Client: What surface does my 66-residue minibinder cover? Its target is a dienelactone hydrolase family protein from Actinomycetes.

Target: MPNIIDVVTTPDGTCTVHLFTPDGPESQVPWPAVVMYPDAGGVRDTFEQMAAKLAGFGYAVLLPDVYYRTADWAPFDMATVFSDPKERGRLFSMIGSVTPDRMAADAGAFFDYLAARPEVAGERFGVCGYCMGGRTSLMVAGRLPDRVAAAAS

Starting binder: SDDDISFDVIYRDKKDNKLKSATFTYDKDGNIVSAVGDDGSSSPTESSFDPPWYRFFLHLYLLLLN

The predicted pose of the binder on its target:
Amino acid sequence: MPNIIDVVTTPDGTCTVHLFTPDGPESQVPWPAVVMYPDAGGVRDTFEQMAAKLAGFGYAVLLPDVYYRTADWAPFDMATVFSDPKERGRLFSMIGSVTPDRMAADAGAFFDYLAARPEVAGERFGVCGYCMGGRTSLMVAGRLPDRVAAAAS
Amino acid sequence: SDDDISFDVIYRDKKDNKLKSATFTYDKDGNIVSAVGDDGSSSPTESSFDPPWYRFFLHLYLLLLN
Repeated sequence: MPNIIDVVTTPDGTCTVHLFTPDGPESQVPWPAVVMYPDAGGVRDTFEQMAAKLAGFGYAVLLPDVYYRTADWAPFDMATVFSDPKERGRLFSMIGSVTPDRMAADAGAFFDYLAARPEVAGERFGVCGYCMGGRTSLMVAGRLPDRVAAAAS
Repeated sequence: SDDDISFDVIYRDKKDNKLKSATFTYDKDGNIVSAVGDDGSSSPTESSFDPPWYRFFLHLYLLLLN
């Protein structure tokens, strides 16, 4: 369960984000912060659970709806999406919308959001993700090196 | 060995404040097996990192274990 649902203003609009924080008895603020990028299926319960678990290790974890440019996009069934031509086509349309330039601009806004929060430590942040999200995290580290402390694919 | 999991990572080296690439490998019990720099630089150790970023990769590995 996310601790906070918030919005981040980007150059392209308003991106919904989930912010997960350590939930133990008064963990020590300020926390190191991480942006977690979802795979091609986008933000869903699986990633909310992973972000919450990572937060349990002592991180503020930002999980962005990277597909925010499509209002109210319908979730994908990742077990069947590649077998259904209509859903496969919709998935690749969503993947195509998250270009490197868009992801780099969004990441700058996510880092500015984190840096503005008093409970978040430092000026440099972690990035991580799975599959497409892992590639996004490495690309973000390359495009915004001064904002990144660590990245993992 | 066959159960080991490797991560491609980028880290900010405390010594020279530069981003560098490495491969971290963990065994099934979460012990680090190797941490090898990708570009011929010295392999990173825990002292190469500002806290908490060395253990960040272990924490990511632990997500995979459930």

Consultant: A largely hydrophobic stretch of sheet and its flanking helices. The binder's first strand pairs with the target's Ala149 to Ser153, while its helix lies across the sheet toward the target's Lys53 and Tyr59. All structures and binding effects here are computed, with no experimental test. Each variant is compared with the template, the best design so far.

Client: Does L63Y leave binding intact?

Consultant: No, it is predicted to impair it. The binder's helical Leu63 rests against the target's Lys53 and Leu54. Tyrosine trades Leu54 for the target's Phe57, perhaps because its ring fits less well there.

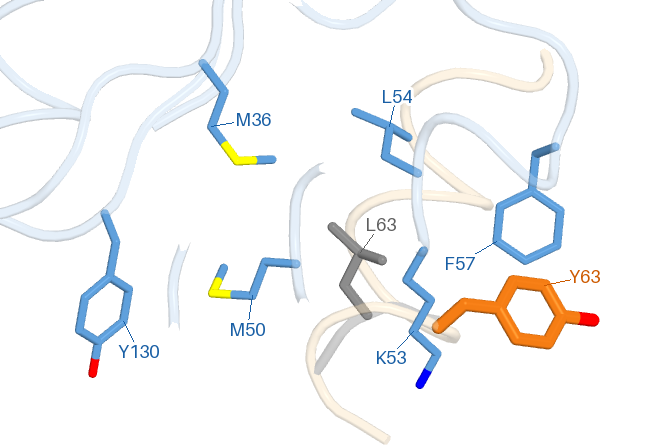
L63Y near target Lys53, Leu54 and Phe57, with the old side chain gray, the new orange and the target blue. Dashes in these pictures mark polar contacts in a single prediction; a bond that most other predictions lack is treated as absent in the text.

Client: How should the D8E, I10F, W53I, F56L variant rank?

Consultant: Far below the template in predicted binding. The binder's Trp53 spans a patch including target Val34, Phe125 and Ala149; isoleucine reaches only Ala149. Binder position 56 loses target Cys128 and Ala150, and position 10 loses Leu138 and Ala141, though Glu8 keeps the strand pairing. Lost hydrophobic packing is the likely cause, with no single substitution isolated.

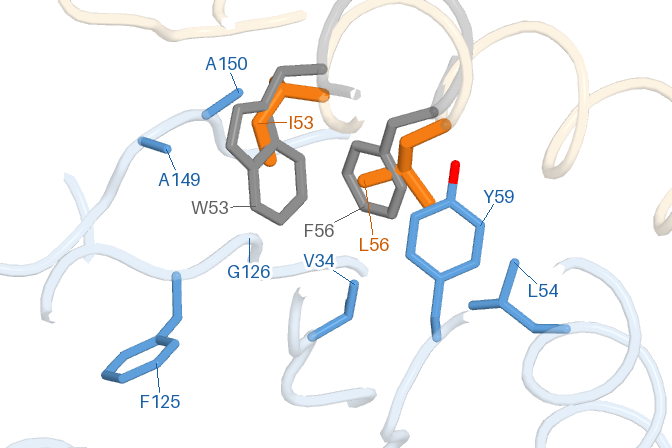
F56L and W53I with target Val34, Tyr59, Phe125 and Ala150.

Client: Is H59M neutral?

Consultant: No, it's predicted to be detrimental. The binder's helical His59 touches the target's Phe57 and hydrogen-bonds to its Tyr59. Methionine keeps only Phe57, suggesting the polar ring's hold on the tyrosine matters.

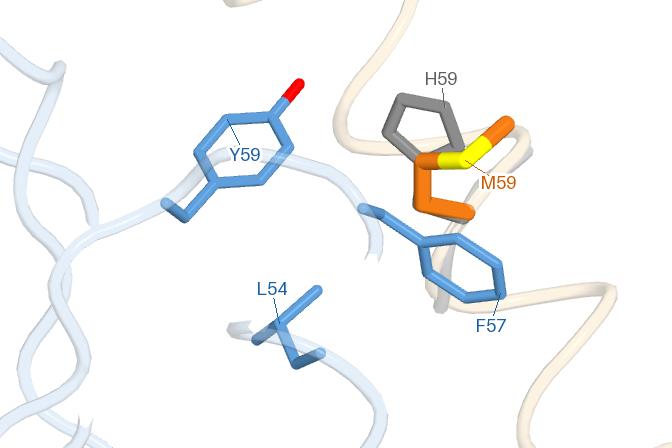
H59M beside target Phe57 and Tyr59.

Client: Is W53F predicted to strengthen or weaken binding?

Consultant: To weaken it greatly. Phenylalanine keeps most of the binder tryptophan's partners, but exchanges target Val34 for Tyr59. That modest shift hardly explains so large a drop; possibly only the bigger indole fills the space.

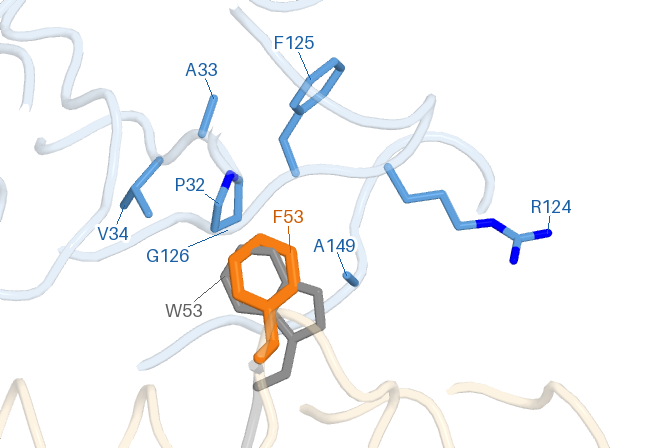
W53F among target Pro32, Val34, Phe125 and Gly126.

Client: True or false: R12Q, F56L, L62M, N66Y together would outperform the template.

Consultant: False, the variant is expected to underperform badly. The binder's Gln12 hydrogen-bonds to target Arg124 but gives up arginine's bonds to the backbone of Pro145, Val148 and Ala149. Binder Leu56 again misses target Cys128 and Ala150. The hydrogen bond to target Lys53 passes from binder position 62 to Tyr66. The cost could be shared.

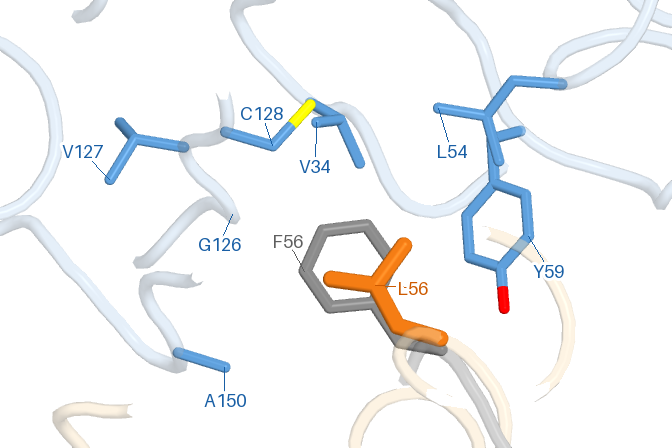
F56L with target Val34, Leu54, Tyr59, Cys128 and Ala150.

Client: Does combining R12Y, L19E, F56M and L63I hurt binding?

Consultant: Yes, in the prediction it does. The binder's Tyr12 keeps the strand pairing but loses the bonds to target Pro145 and Val148, and Met56 loses target Gly126 and Cys128. Binder Glu19 still touches target Pro145, and Ile63 adds target Met50. Those losses may outweigh the gain.

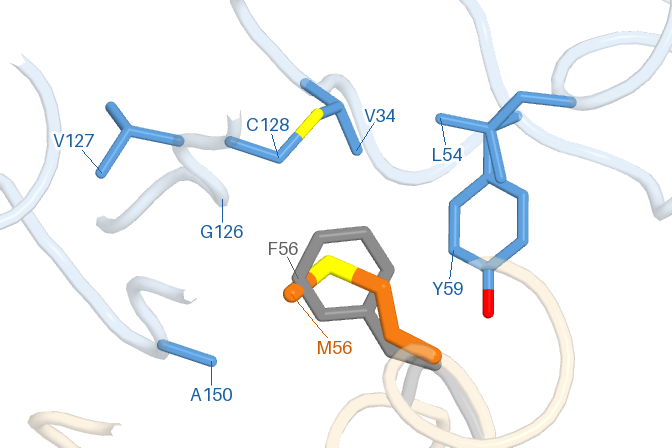
F56M with target Val34, Tyr59, Gly126 and Cys128.

Client: Do P52M, F57I, H59M and L62D together leave binding intact?

Consultant: No, modelled binding suffers. The binder's Phe57 covers target Ala150 and Ala152, whereas isoleucine finds no lasting contact. Binder Met59 loses target Tyr59, and Asp62 loses the target's Phe57. Binder Met52 bonds to Tyr59 through its backbone, apparently without making up the deficit.

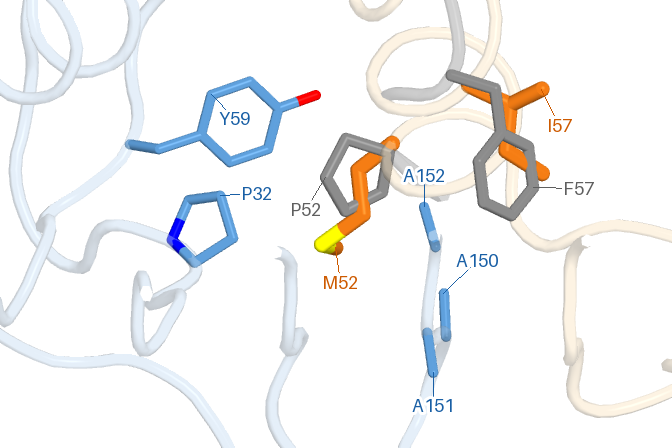
P52M and F57I with target Pro32, Tyr59, Ala150 and Ala152.

Client: Where should the D8S, P52W, L62Y, N66E variant rank?

Consultant: Far below the template, by prediction. The binder's Ser8 keeps its strand pairing, Trp52 still meets target Pro32 and Tyr59, and Glu66 gains a salt bridge with target Lys53. Binder position 62 loses its backbone bond to that lysine, but the contacts don't account for such a fall.

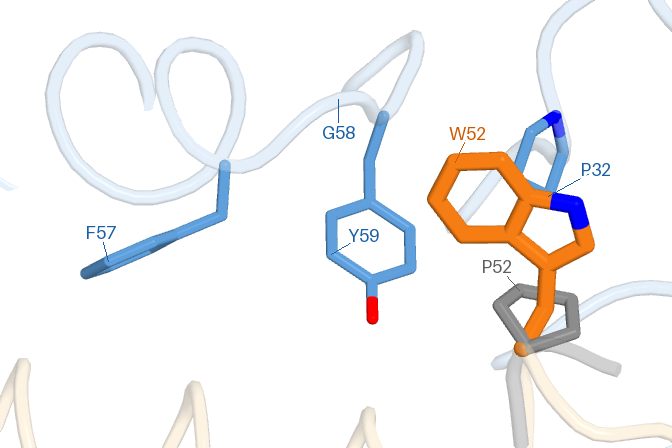
P52W beside target Pro32 and Tyr59.

Client: Is L60R a neutral change?

Consultant: No, it's predicted to be beneficial. The binder's helical Leu60 touches target Leu54 and Cys128. Arginine gives up Leu54, keeps Cys128, reaches Tyr130 and hydrogen-bonds to the backbone of Gly129 and Ser153. Its long chain probably preserves packing while its tip satisfies exposed carbonyls. This becomes the template.

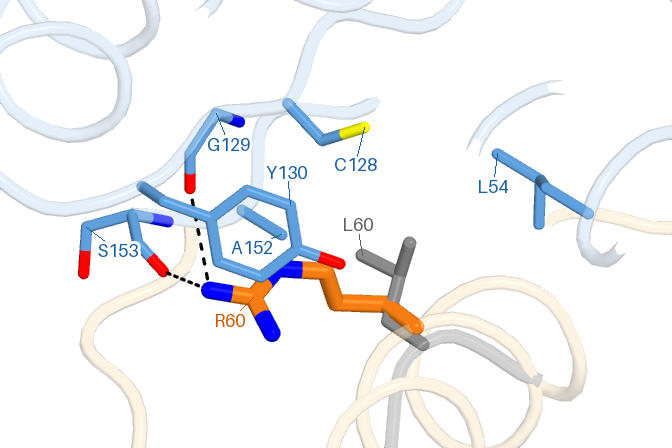
L60R with target Cys128, Gly129, Tyr130 and Ser153.

Client: Should N17D, D39N, S41D and P52E together strengthen or weaken binding?

Consultant: They're predicted to strengthen it. On the binder's second strand, Asp17 turns a hydrogen bond with target Arg124 into a salt bridge. Binder Glu52 keeps target Pro32 but leaves Tyr59, and loop positions 39 and 41 stay off the interface. None can be credited individually, and all are carried into the new template.

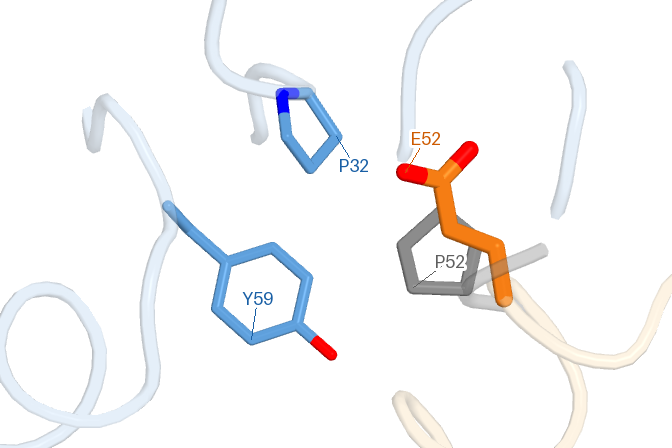
P52E beside target Pro32 and Tyr59.

Client: True or false: D17N would outperform this template.

Consultant: False, they're expected roughly to tie. The binder's Asn17 only grazes target Arg124, so the salt bridge seems dispensable and is unlikely to explain the previous gain alone. The template keeps Asp17.

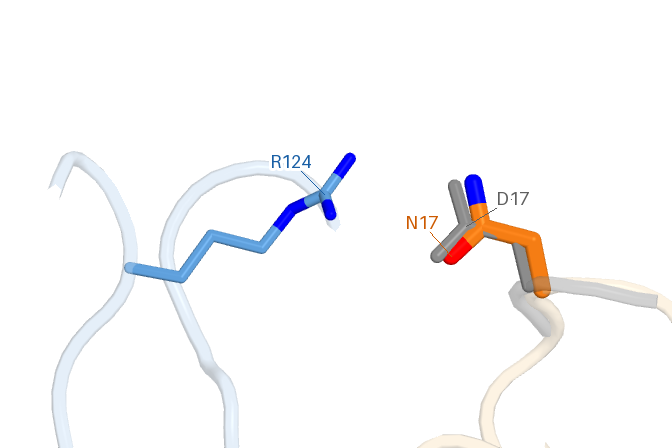
D17N beside target Arg124.

Client: Does F56T hurt binding?

Consultant: Yes, severely, in the prediction. The binder's Phe56 reaches from the helix to target Val34, Tyr59, Cys128, Ala150 and Ala152. With threonine, no bound arrangement is modelled reliably, so its contacts are unknown. A small polar side chain presumably leaves this hydrophobic hollow unfilled.

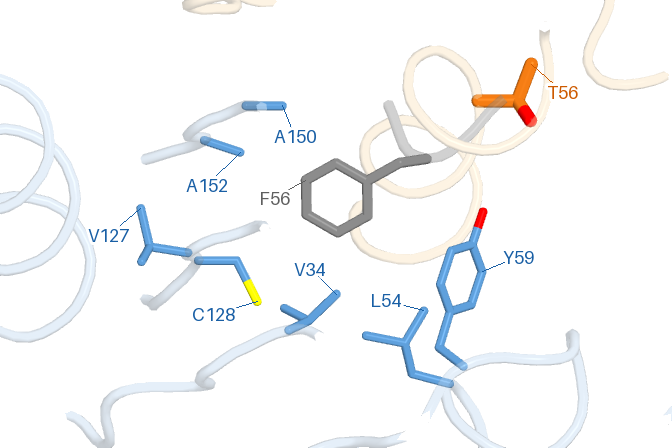
F56T with target Val34, Tyr59, Cys128, Ala150 and Ala152.

Client: Does I10L leave binding intact?

Consultant: Yes, predicted binding is essentially untouched. Leucine keeps the binder's backbone bond to target Ala151 and its contact with Leu138, while packing shifts from Ala141 to Ala151. Either aliphatic shape seems to fit. Ile10 stays.

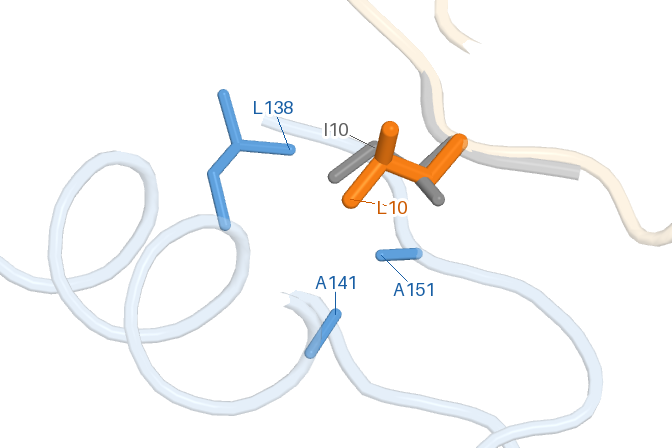
I10L with target Leu138, Ala141 and Ala151.

Client: How should R12E, L19F, E52T, R60L rank?

Consultant: Far below the template in modelled binding. The binder's Leu60 forfeits the bonds to target Gly129 and Ser153, undoing an earlier gain. Binder Glu12 takes over Asp17's salt bridge with target Arg124 but loses its bonds to the target backbone. Binder Phe19 swaps target Ala141 for Val148, and Thr52 keeps target Pro32. Charge pairing apparently cannot cover the losses.

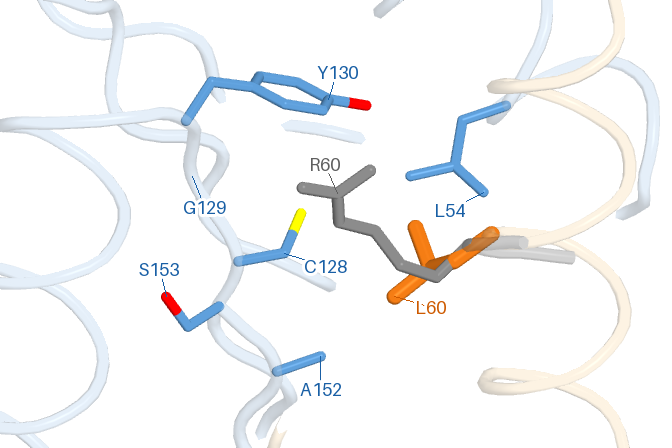
R60L with target Leu54, Cys128, Gly129 and Ser153.

Client: Is the combination I10Y, Y11A, F57W, L64M neutral?

Consultant: No, it's predicted to be highly detrimental. The binder's Tyr10 loses target Leu138 and Ala141, and Trp57 loses Ala150 while bonding to Ala151's backbone. Binder Ala11 touches target Ala150, and Met64 keeps target Tyr130. Binder Asp8 also unpairs from target Ser153, so the larger rings may be displacing the strand.

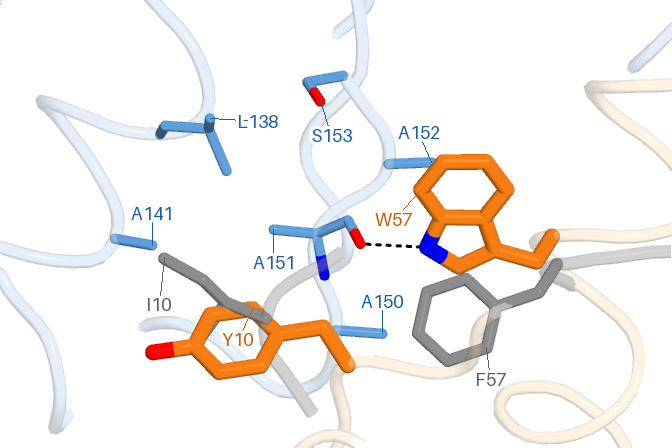
I10Y and F57W with target Leu138, Ala141 and Ala150 to Ser153.

Client: Is F57S expected to strengthen or weaken binding?

Consultant: To weaken it sharply. The binder's phenylalanine covers target Ala150 and Ala152, while serine merely brushes that strand. Binder Phe7, Asp8 and Ile10 lose contacts too, suggesting the ring also supports the neighboring strand pairing.

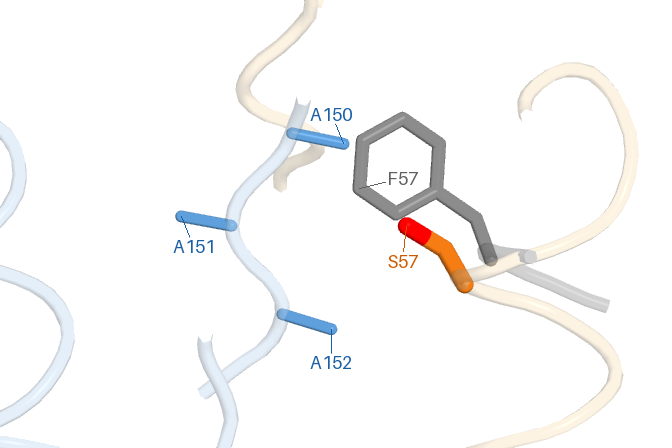
F57S beside target Ala150, Ala151 and Ala152.

Client: True or false: R12M, L19Q, L62F, L65I would beat the template.

Consultant: False, the prediction is about a tie. The binder's Met12 loses arginine's backbone bonds, but also its like-charge proximity to target Arg124. Binder Gln19 gains a bond to target Ala141's backbone, Phe62 still meets the target's Phe57, and Ile65 stays clear. Gains and losses may cancel, so Arg12 looks replaceable in this setting. The template stands.

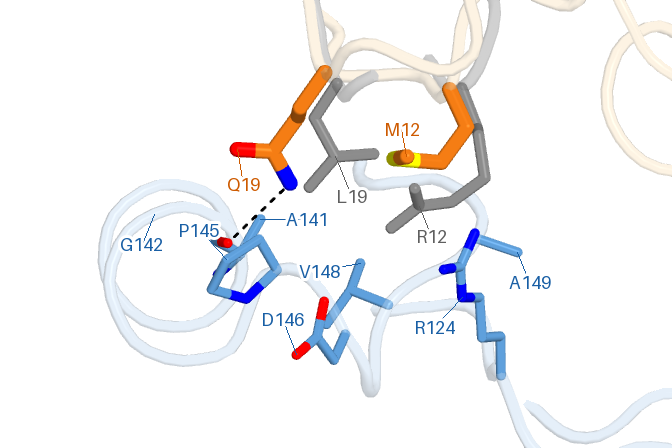
R12M and L19Q with target Arg124, Ala141, Pro145 and Val148.

Client: Does H59M hurt binding on the current template?

Consultant: Yes, it's predicted to hurt here too. Methionine again keeps the target's Phe57 and loses its Tyr59. New hydrogen bonds from binder Glu52 and Arg55 apparently don't compensate, so His59 stays.

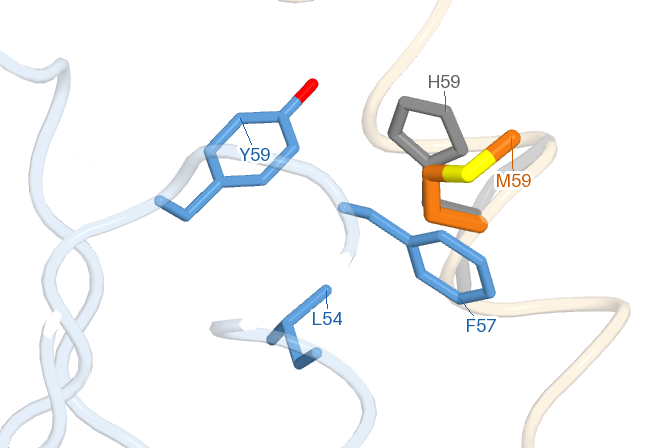
H59M with target Leu54, Phe57 and Tyr59.

Client: Which design is best overall?

Consultant: The one carrying N17D, D39N, S41D, P52E and L60R. Its predicted binding is far better than the start's, with a confidently modelled interface.

Final binder: SDDDISFDVIYRDKKDDKLKSATFTYDKDGNIVSAVGDNGDSSPTESSFDPEWYRFFLHRYLLLLN

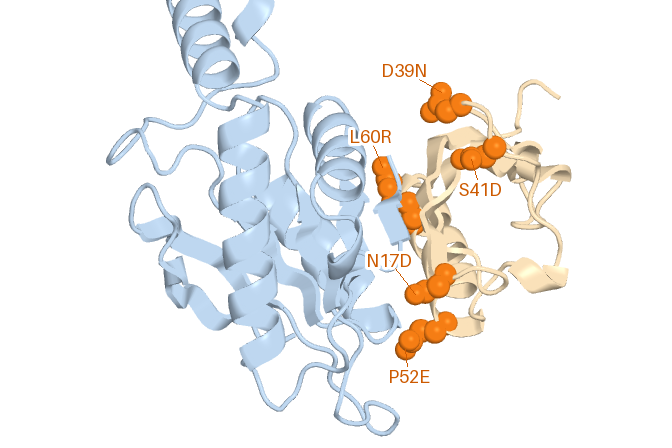
The final complex, target pale blue and binder pale orange, with side chains that differ from the start as orange spheres.

Client: What does this target want from a binder?

Consultant: The predictions favor aromatic helix residues over its hydrophobic sheet: binder Trp53 by target Val34 and Phe125, Phe56 by Cys128, and Phe57 over Ala150 and Ala152. Around these, they favor binder His59 bonding to target Tyr59, Arg60 reaching the backbone of target Gly129 and Ser153, and Leu63 against target Leu54. They also favor a strand paired with the target's Ala149 to Ser153, with isoleucine or leucine at binder position 10.

A salt bridge to target Arg124 looks optional. The predictions argue against shrinking the three aromatic residues, or placing methionine at binder position 59 or tyrosine at 63. Rings at binder position 10 also look unfavorable, though they appear only alongside other substitutions.